Engineer: The target is a metal-dependent HD superfamily phosphohydrolase from Dysgonomonas, possibly just one domain of it.

Target sequence: MLKQLFTELVSNYSADNKLSVRLWNEIEINYRDAGRYYHDLNHIRKMYDELSQVKDQTEDWDAMLFALFYHDIIYHTKRMDNESESALLAAKRLNEIQHFQKDRINRCSVHILATKGHHKSLDNDTNLFIDADLSILGSESDVYKQYIKDIRREYFIYSDKEYAYGRKKALSNFLNMKQIFKTPHFLSRYEDQARKNIQEELDLLAV

Starting nanobody, numbered sequentially: EVQLVESGGGVVQPGGSLRLSCVASRIDVEDSLMAWYRQTPGNQRDWLATILYFGLPLYADSVKGRFTVSRDNAKNTVYLQMNSLRPEDTALYYCRDELDDYWGQGTLVTVSS

This is the structural model for those sequences.
């Protein structure tokens, strides 16, 4: 499971079992926060499954996995800095792992920050990472409908009008991209369905 | 214990440039994750840039291409070079040590015609 995956990942770089347990406990408690309906451990598991399908195309798989576990560790719906705070927390925590090299820590933080805007990167690993993060947009219609309900529940503090305004802007930004998905695997698999799902949601938000 | 002192703020015309400095004591800027934030009244502090390990800069989208973060390890100082300044860049600018969570007192930048 995710705990075993993370603790084994840490063990490749540190013999300190107390460290791996402490880092996992911090990850788990944040992703189990009561207000998380989408940005929880199920999101991490699904993103792991998506990334695993392209593992052979990654340059640094272990950095991808560390970035995966940390990318939404800070998530507060009132804040505009979730991704930067998650990227910086990752840099701080991964530095505690004795033999995980600092240039690879930097790469994790770059992957995480890229999930804010999902813009194409010169680093193919970053492009695979943000594509996996966005794969929910191209999901089958029933899965997408459940996703939009879960996101709405996370943003319960906002009125329907406030939520619709922000959601329309975010969705329109995706449609304005030449490609929502940056890499061949995710583009061929998800692009068309994502554009359909997004347009259908926009039509509903207009009412 | 850690002290961060920002300077270089002032009044500048739109389109102008400023260079902010942050002098650190009791830490080595080379060994930390040094960052710049800004704050307008009534709002939370906004992250702008961080110098990651080995000097790799990381930027918020709102300032990428206009602002440059750098450091001088010999002077134990971090810099924020701000170009193409806009009225919305008017704020109190803070230096932060991300690893130990220390903040400077801030330096005011006003961009107005």

Analyst: All structures and outcomes here are computed predictions of the binding interface, not measurements.

Engineer: Does changing the nanobody's phenylalanine 54 to leucine improve binding?

Analyst: No, a regression is predicted. In CDR2, Phe54 rests against the target's Lys102 and Asp103, whereas leucine touches Asp103 and Asn106. The pose shifts, and the binder's Tyr53 loses its hydrogen bond to the backbone of target Ala91. Such losses may outweigh a new salt bridge from binder Asp31 to Lys102. The start remains the baseline.

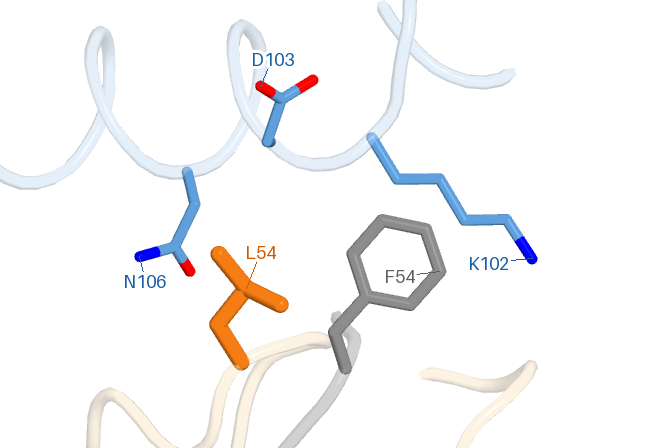
Phenylalanine 54 to leucine near Lys102, Asp103 and Asn106, with the old side chain gray, the new one orange and target residues blue. Each close-up shows one of several predicted models, with close polar atoms joined by dashes; a bond that most other predictions lack is treated as absent in the text.

Engineer: Estimate whether leucine 58 to isoleucine improves, impairs or maintains binding.

Analyst: It likely improves it, and becomes the baseline. Both side chains make a hydrophobic contact from CDR2 to the target's Leu113, so the contacts don't explain the gain.

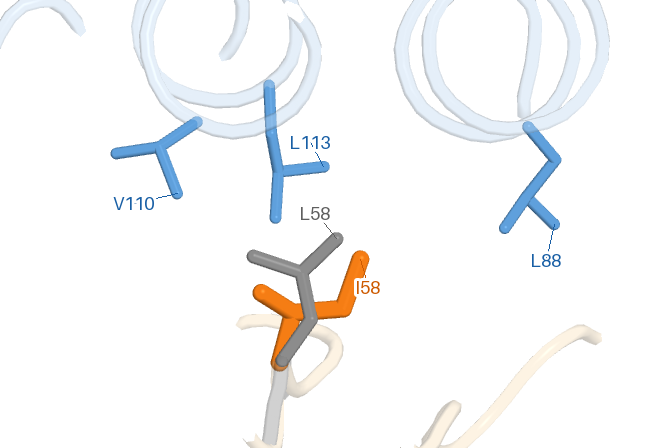
Leucine 58 to isoleucine, with target Leu88, Val110 and Leu113.

Engineer: Any binding penalty from tyrosine 53 to phenylalanine with glutamate 98 to aspartate?

Analyst: Yes, a large predicted penalty, so both are dropped. Without its hydroxyl, residue 53 loses hydrogen bonds to the target's Ala91 and Asn106, though the ring still meets Asn95, Lys102 and Ile105. In CDR3, either acid at 98 only grazes target Leu88 and Lys92. The two effects can't be separated here.

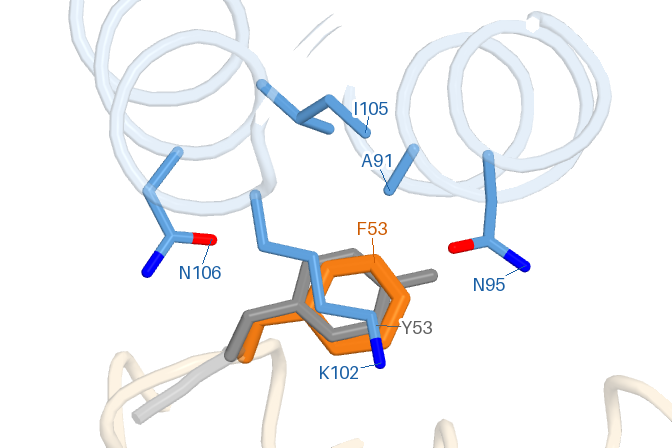
Tyrosine 53 to phenylalanine, with target Ala91, Asn95, Lys102, Ile105 and Asn106.

Engineer: Is glutamate 98 to tyrosine an improvement?

Analyst: Yes, a predicted improvement, and the new baseline. Where glutamate hardly reaches the target, tyrosine lies against Leu88, Leu89 and Lys92 and hydrogen-bonds to Leu89's backbone. Two leucines and a lysine's hydrocarbon stem plausibly suit a ring better than a carboxylate. The binder's framework also gains hydrogen bonds, from Tyr37 to target Glu85 and from Gln44 to the backbone of target Lys78.

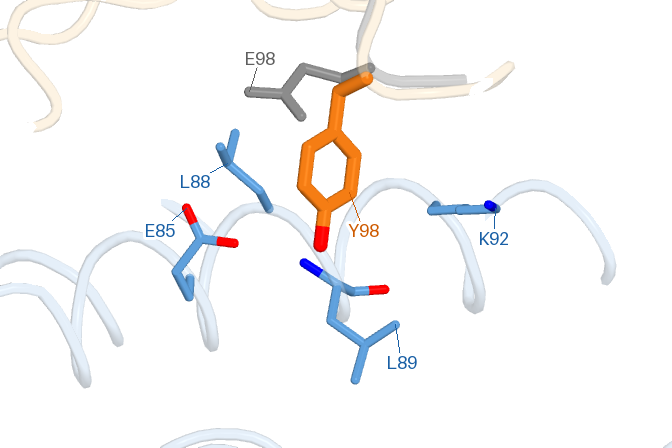
Glutamate 98 to tyrosine, with target Glu85, Leu88, Leu89 and Lys92.

Engineer: What do you estimate for aspartate 28 to threonine with tyrosine 53 to phenylalanine?

Analyst: They likely maintain binding, and the baseline stays. Residue 28, in CDR1, has no lasting target contact in either form. Phe53 gives up the bond to the target's Ala91 but keeps its backbone bond to Asn106 and most of its packing. The hydroxyl seems dispensable here, unless Thr28 offsets its loss.

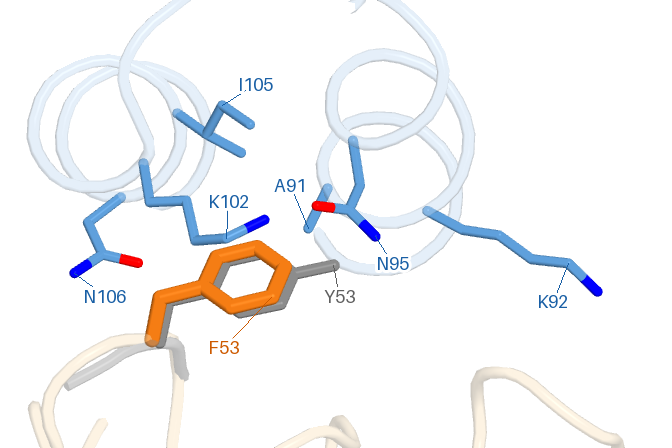
Tyrosine 53 to phenylalanine, with target Ala91, Lys92, Asn95, Lys102, Ile105 and Asn106.

Engineer: Any penalty from threonine 50 to methionine with tyrosine 53 to histidine?

Analyst: Yes, a penalty is predicted, and neither is kept. In CDR2, Thr50 touches the target's Leu88, and the longer methionine also reaches Ser84 and Leu113. His53 loses both the packing and the bond with target Ala91. Its smaller, more polar ring may fit less well, or methionine may crowd the interface.

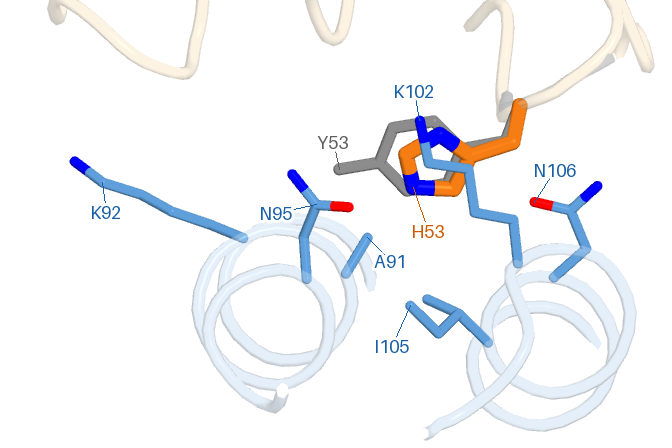
Tyrosine 53 to histidine, with target Ala91, Lys92, Asn95, Lys102, Ile105 and Asn106.

Engineer: Does tyrosine 98 to methionine improve binding?

Analyst: No, it's a predicted regression, so tyrosine stays. Methionine holds on to the target's Leu88 but loses Leu89, Lys92 and the hydrogen bond. A flexible hydrophobic chain apparently doesn't reproduce the ring's fit, though lost contacts may not be the whole reason.

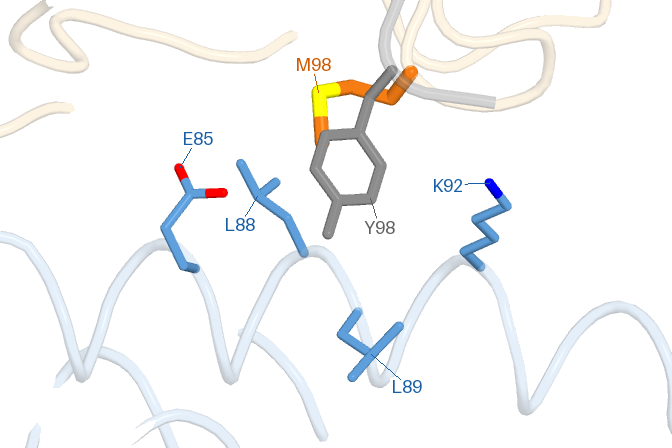
Tyrosine 98 to methionine, with target Glu85, Leu88, Leu89 and Lys92.

Engineer: Estimate the effect of leucine 33 to tryptophan.

Analyst: It likely impairs binding severely, and is discarded. In CDR1, Leu33 sits against the target's Ala91, and tryptophan adds Leu88 and Ile105. But the binder's Tyr53 trades its Ala91 bond for one to Asn95, Leu52 leaves target Ser109, and Gln44 loses its bond to Lys78. The bulky ring probably displaces its neighbors.

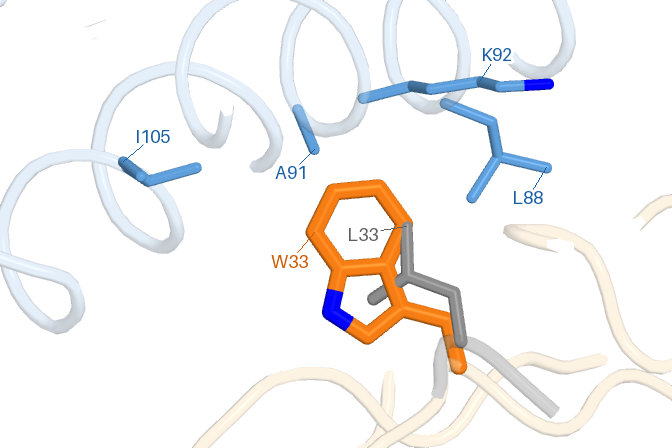
Leucine 33 to tryptophan, with target Leu88, Ala91, Lys92 and Ile105.

Engineer: Any penalty from tyrosine 98 to alanine?

Analyst: None predicted, and no bonus either, so the baseline stands. Alanine retains only the target's Leu88, while binder Leu33 gains contact with Leu88 and Gln44 bonds to the backbone of target Met80. Those may compensate, but the contacts don't clearly explain why alanine fares better than methionine. Tyrosine's earlier gain may partly reflect removing the acid.

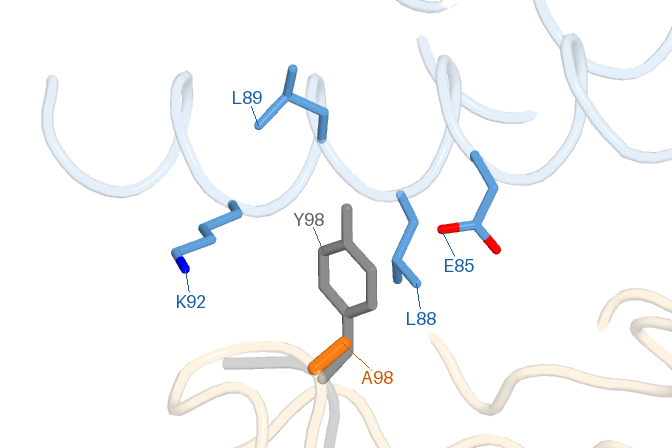
Tyrosine 98 to alanine, with target Glu85, Leu88, Leu89 and Lys92.

Engineer: Does aspartate 28 to threonine with phenylalanine 54 to leucine improve binding?

Analyst: Yes, an improvement is predicted, and both enter the baseline. Thr28 still makes no steady contact, and Leu54 this time keeps phenylalanine's target partners, Lys102 and Asp103. The contacts offer no explanation. Leu54 alone was unfavorable in the starting design, but the background has changed too, so neither substitution can take the credit.

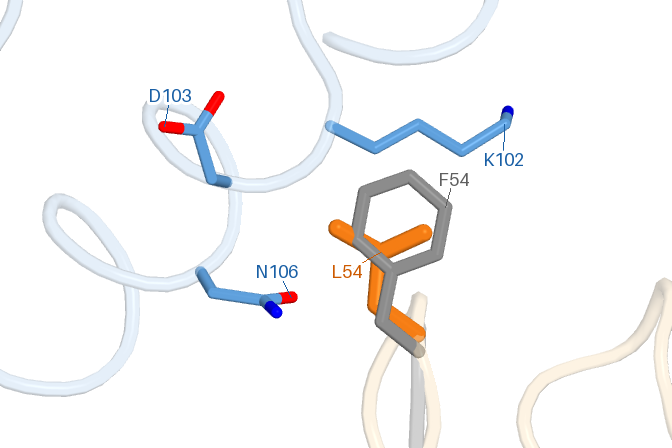
Phenylalanine 54 to leucine, with target Lys102, Asp103 and Asn106.

Engineer: What's your estimate for leucine 52 to proline?

Analyst: It likely impairs binding greatly, so leucine stays. Leu52 packs against the target's Asn106 and Ser109, while the proline design can't be placed reliably on the target. Proline restricts the backbone and lacks an amide hydrogen, which could distort CDR2.

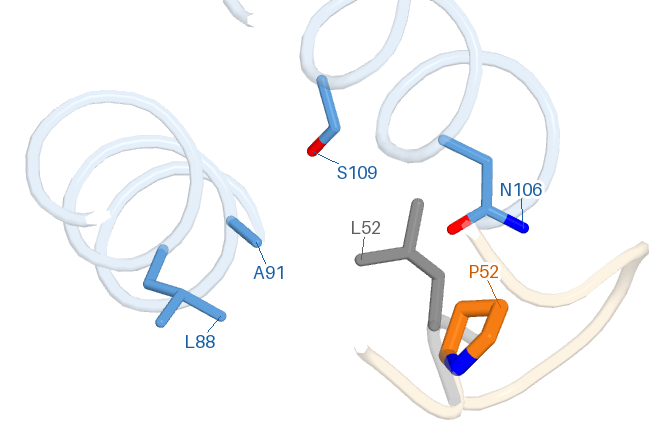
Leucine 52 to proline, with target Leu88, Ala91, Asn106 and Ser109.

Engineer: Any penalty from isoleucine 58 to valine?

Analyst: None, and no bonus, in the predictions. Valine is one carbon smaller yet still reaches the target's Leu113, which seems to be enough. The baseline keeps isoleucine.

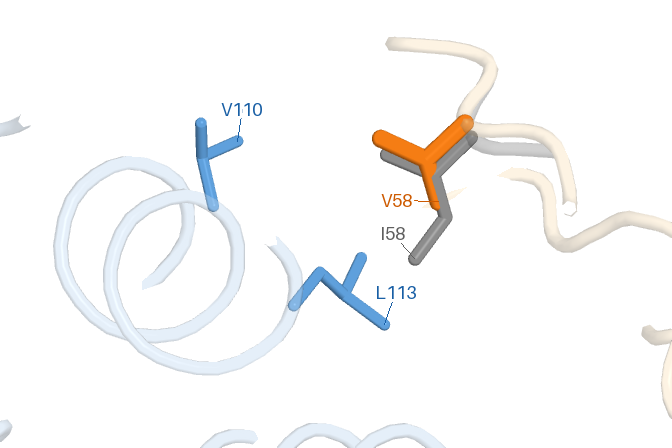
Isoleucine 58 to valine, with target Val110 and Leu113.

Engineer: Is leucine 99 to isoleucine an improvement?

Analyst: No; predicted binding is neither better nor worse, and leucine stays. Either CDR3 residue packs against the target's Lys92 and hydrogen-bonds to it through the binder's backbone, an interaction that need not depend on side-chain branching.

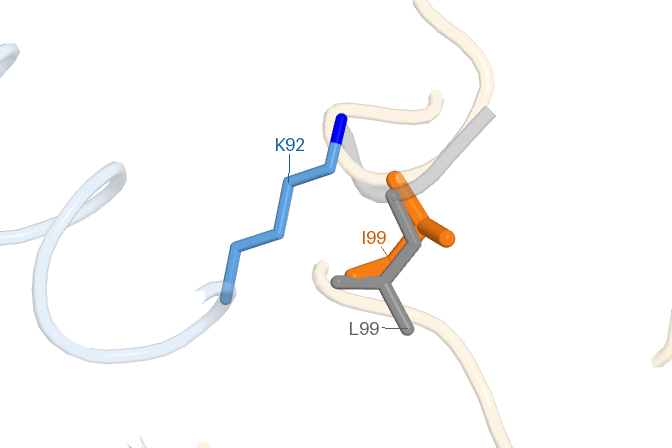
Leucine 99 to isoleucine, with target Lys92.

Engineer: Estimate the effect of tyrosine 53 to phenylalanine with tyrosine 98 to glutamate.

Analyst: They likely impair binding sharply, and neither is kept. Phe53 loses its bonds to the target's Ala91 and Asn106. Glu98 forms a salt bridge with target Lys92 but abandons Leu88 and Leu89. The pose shifts, and binder Tyr37 loses its bond to Glu85. The new charge pair appears unable to make up for all that.

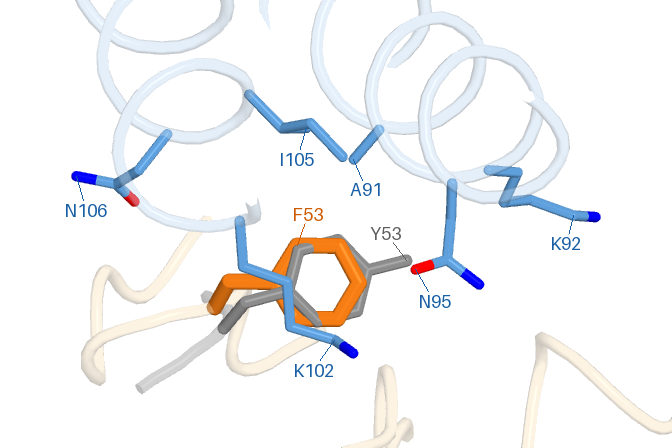
Tyrosine 53 to phenylalanine, with target Ala91, Lys92, Asn95, Lys102, Ile105 and Asn106.

Engineer: Any penalty from tyrosine 53 to phenylalanine with tyrosine 98 to aspartate?

Analyst: Yes, a large one is predicted, so the baseline holds. Phe53 loses only its bond to the target's Ala91, and Asp98 merely brushes Leu88 and Lys92. The binder's Tyr37 and Arg96 both lose their links to target Glu85, perhaps because a second negative charge nearby is unwelcome. Since Phe53 was tolerated alongside Tyr98, the acid is the stronger suspect, though the two may act together.

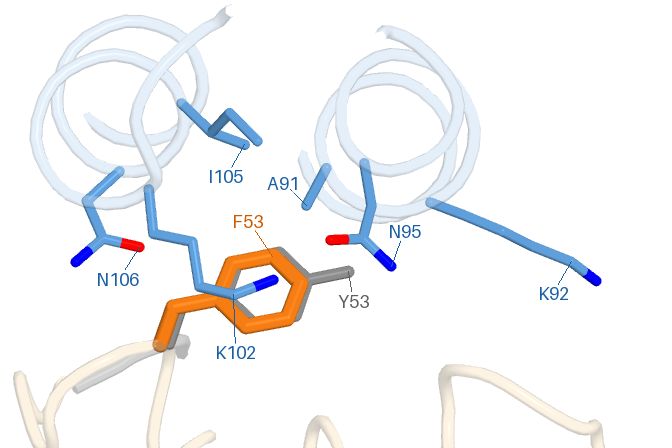
Tyrosine 53 to phenylalanine, with target Ala91, Lys92, Asn95, Lys102, Ile105 and Asn106.

Engineer: Does tyrosine 98 to phenylalanine improve binding?

Analyst: No; it's predicted to be about level, and tyrosine stays. The ring still covers the target's Leu88, Leu89 and Lys92. The hydrogen bond to Leu89 disappears, which suggests it contributes little.

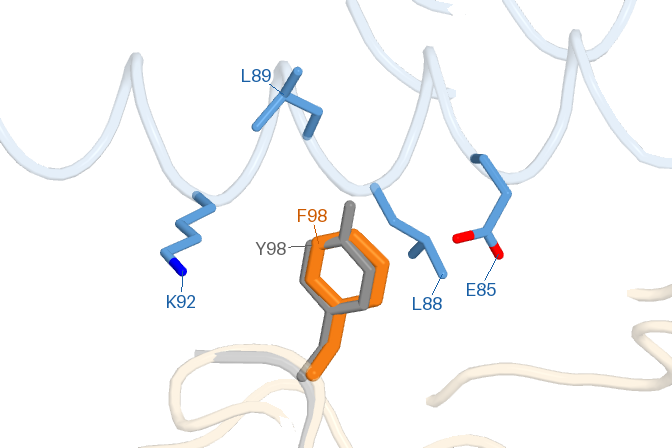
Tyrosine 98 to phenylalanine, with target Glu85, Leu88, Leu89 and Lys92.

Engineer: How do you estimate isoleucine 58 to proline fares?

Analyst: It likely impairs binding badly, and is dropped. Isoleucine rests on the target's Leu113, but with proline no trustworthy binding arrangement emerges. Since the smaller valine is tolerated, backbone distortion is a likelier cause than lost bulk.

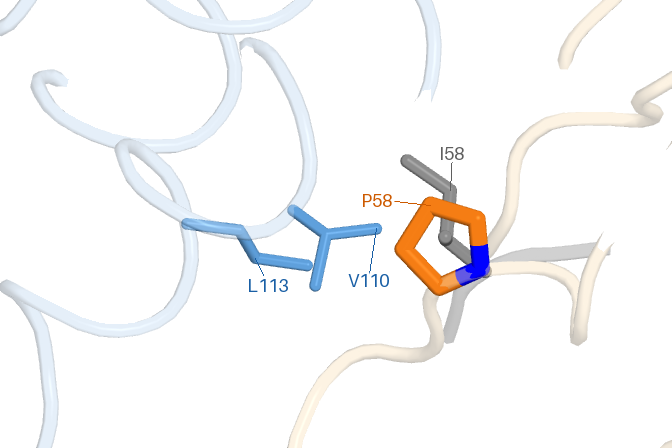
Isoleucine 58 to proline, laid onto the earlier design's pose, with target Val110 and Leu113.

Engineer: Any penalty from isoleucine 58 to leucine?

Analyst: Neither a penalty nor a bonus is predicted, so isoleucine stays. Both touch the target's Leu113. Isoleucine's earlier advantage doesn't recur in this background, so it is weak grounds for a general preference.

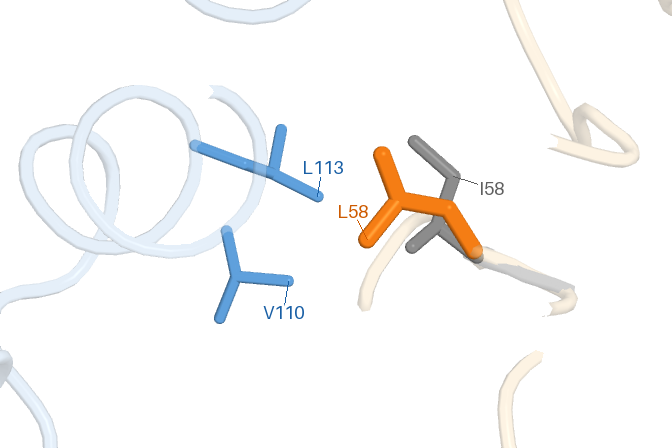
Isoleucine 58 to leucine, with target Val110 and Leu113.

Engineer: Which design is best overall?

Analyst: The one carrying aspartate 28 to threonine, phenylalanine 54 to leucine, leucine 58 to isoleucine and glutamate 98 to tyrosine. It is predicted to bind far better than the start, with a confidently modelled interface.

Final sequence: EVQLVESGGGVVQPGGSLRLSCVASRITVEDSLMAWYRQTPGNQRDWLATILYLGLPIYADSVKGRFTVSRDNAKNTVYLQMNSLRPEDTALYYCRDYLDDYWGQGTLVTVSS

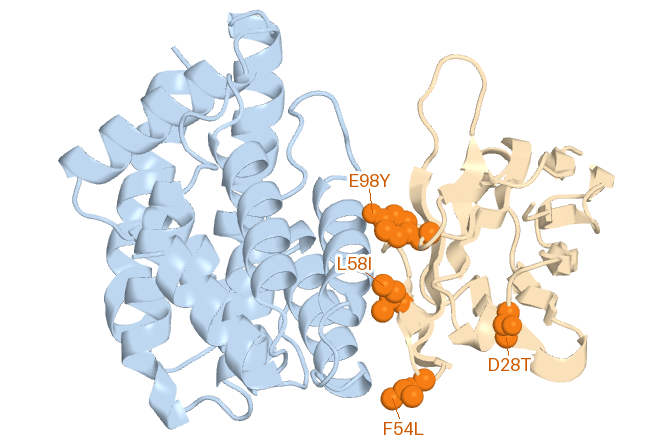
The final complex, with the target pale blue, the binder pale orange and side chains that differ from the start as orange spheres.

Engineer: What does this target want from a binder?

Analyst: The predictions favor mostly hydrophobic packing on its helices, supported by polar links. In CDR2, they favor an aromatic ring at 53 against the target's Ala91, Asn95, Lys102 and Ile105, with tyrosine the safest choice. Leucines at 52, 54 and 56 cover target Lys102, Asp103, Asn106 and Ser109, though the preference at 54 depends on context. At 58, isoleucine, valine or leucine can meet target Leu113.

In CDR3, they favor tyrosine or phenylalanine at 98 over the target's Leu88, Leu89 and Lys92, although alanine is tolerated, and leucine or isoleucine at 99 against Lys92. The binder's Tyr37 and Arg96 hold target Glu85, Gln44 bonds to Lys78, and Trp47 and Thr50 add packing, though none of these is varied alone.

The predictions disfavor proline at 52 or 58, tryptophan at 33, methionine or an acid at 98, and Met50 paired with His53. Extra contacts alone don't ensure better predicted binding, especially when they disturb those already in place.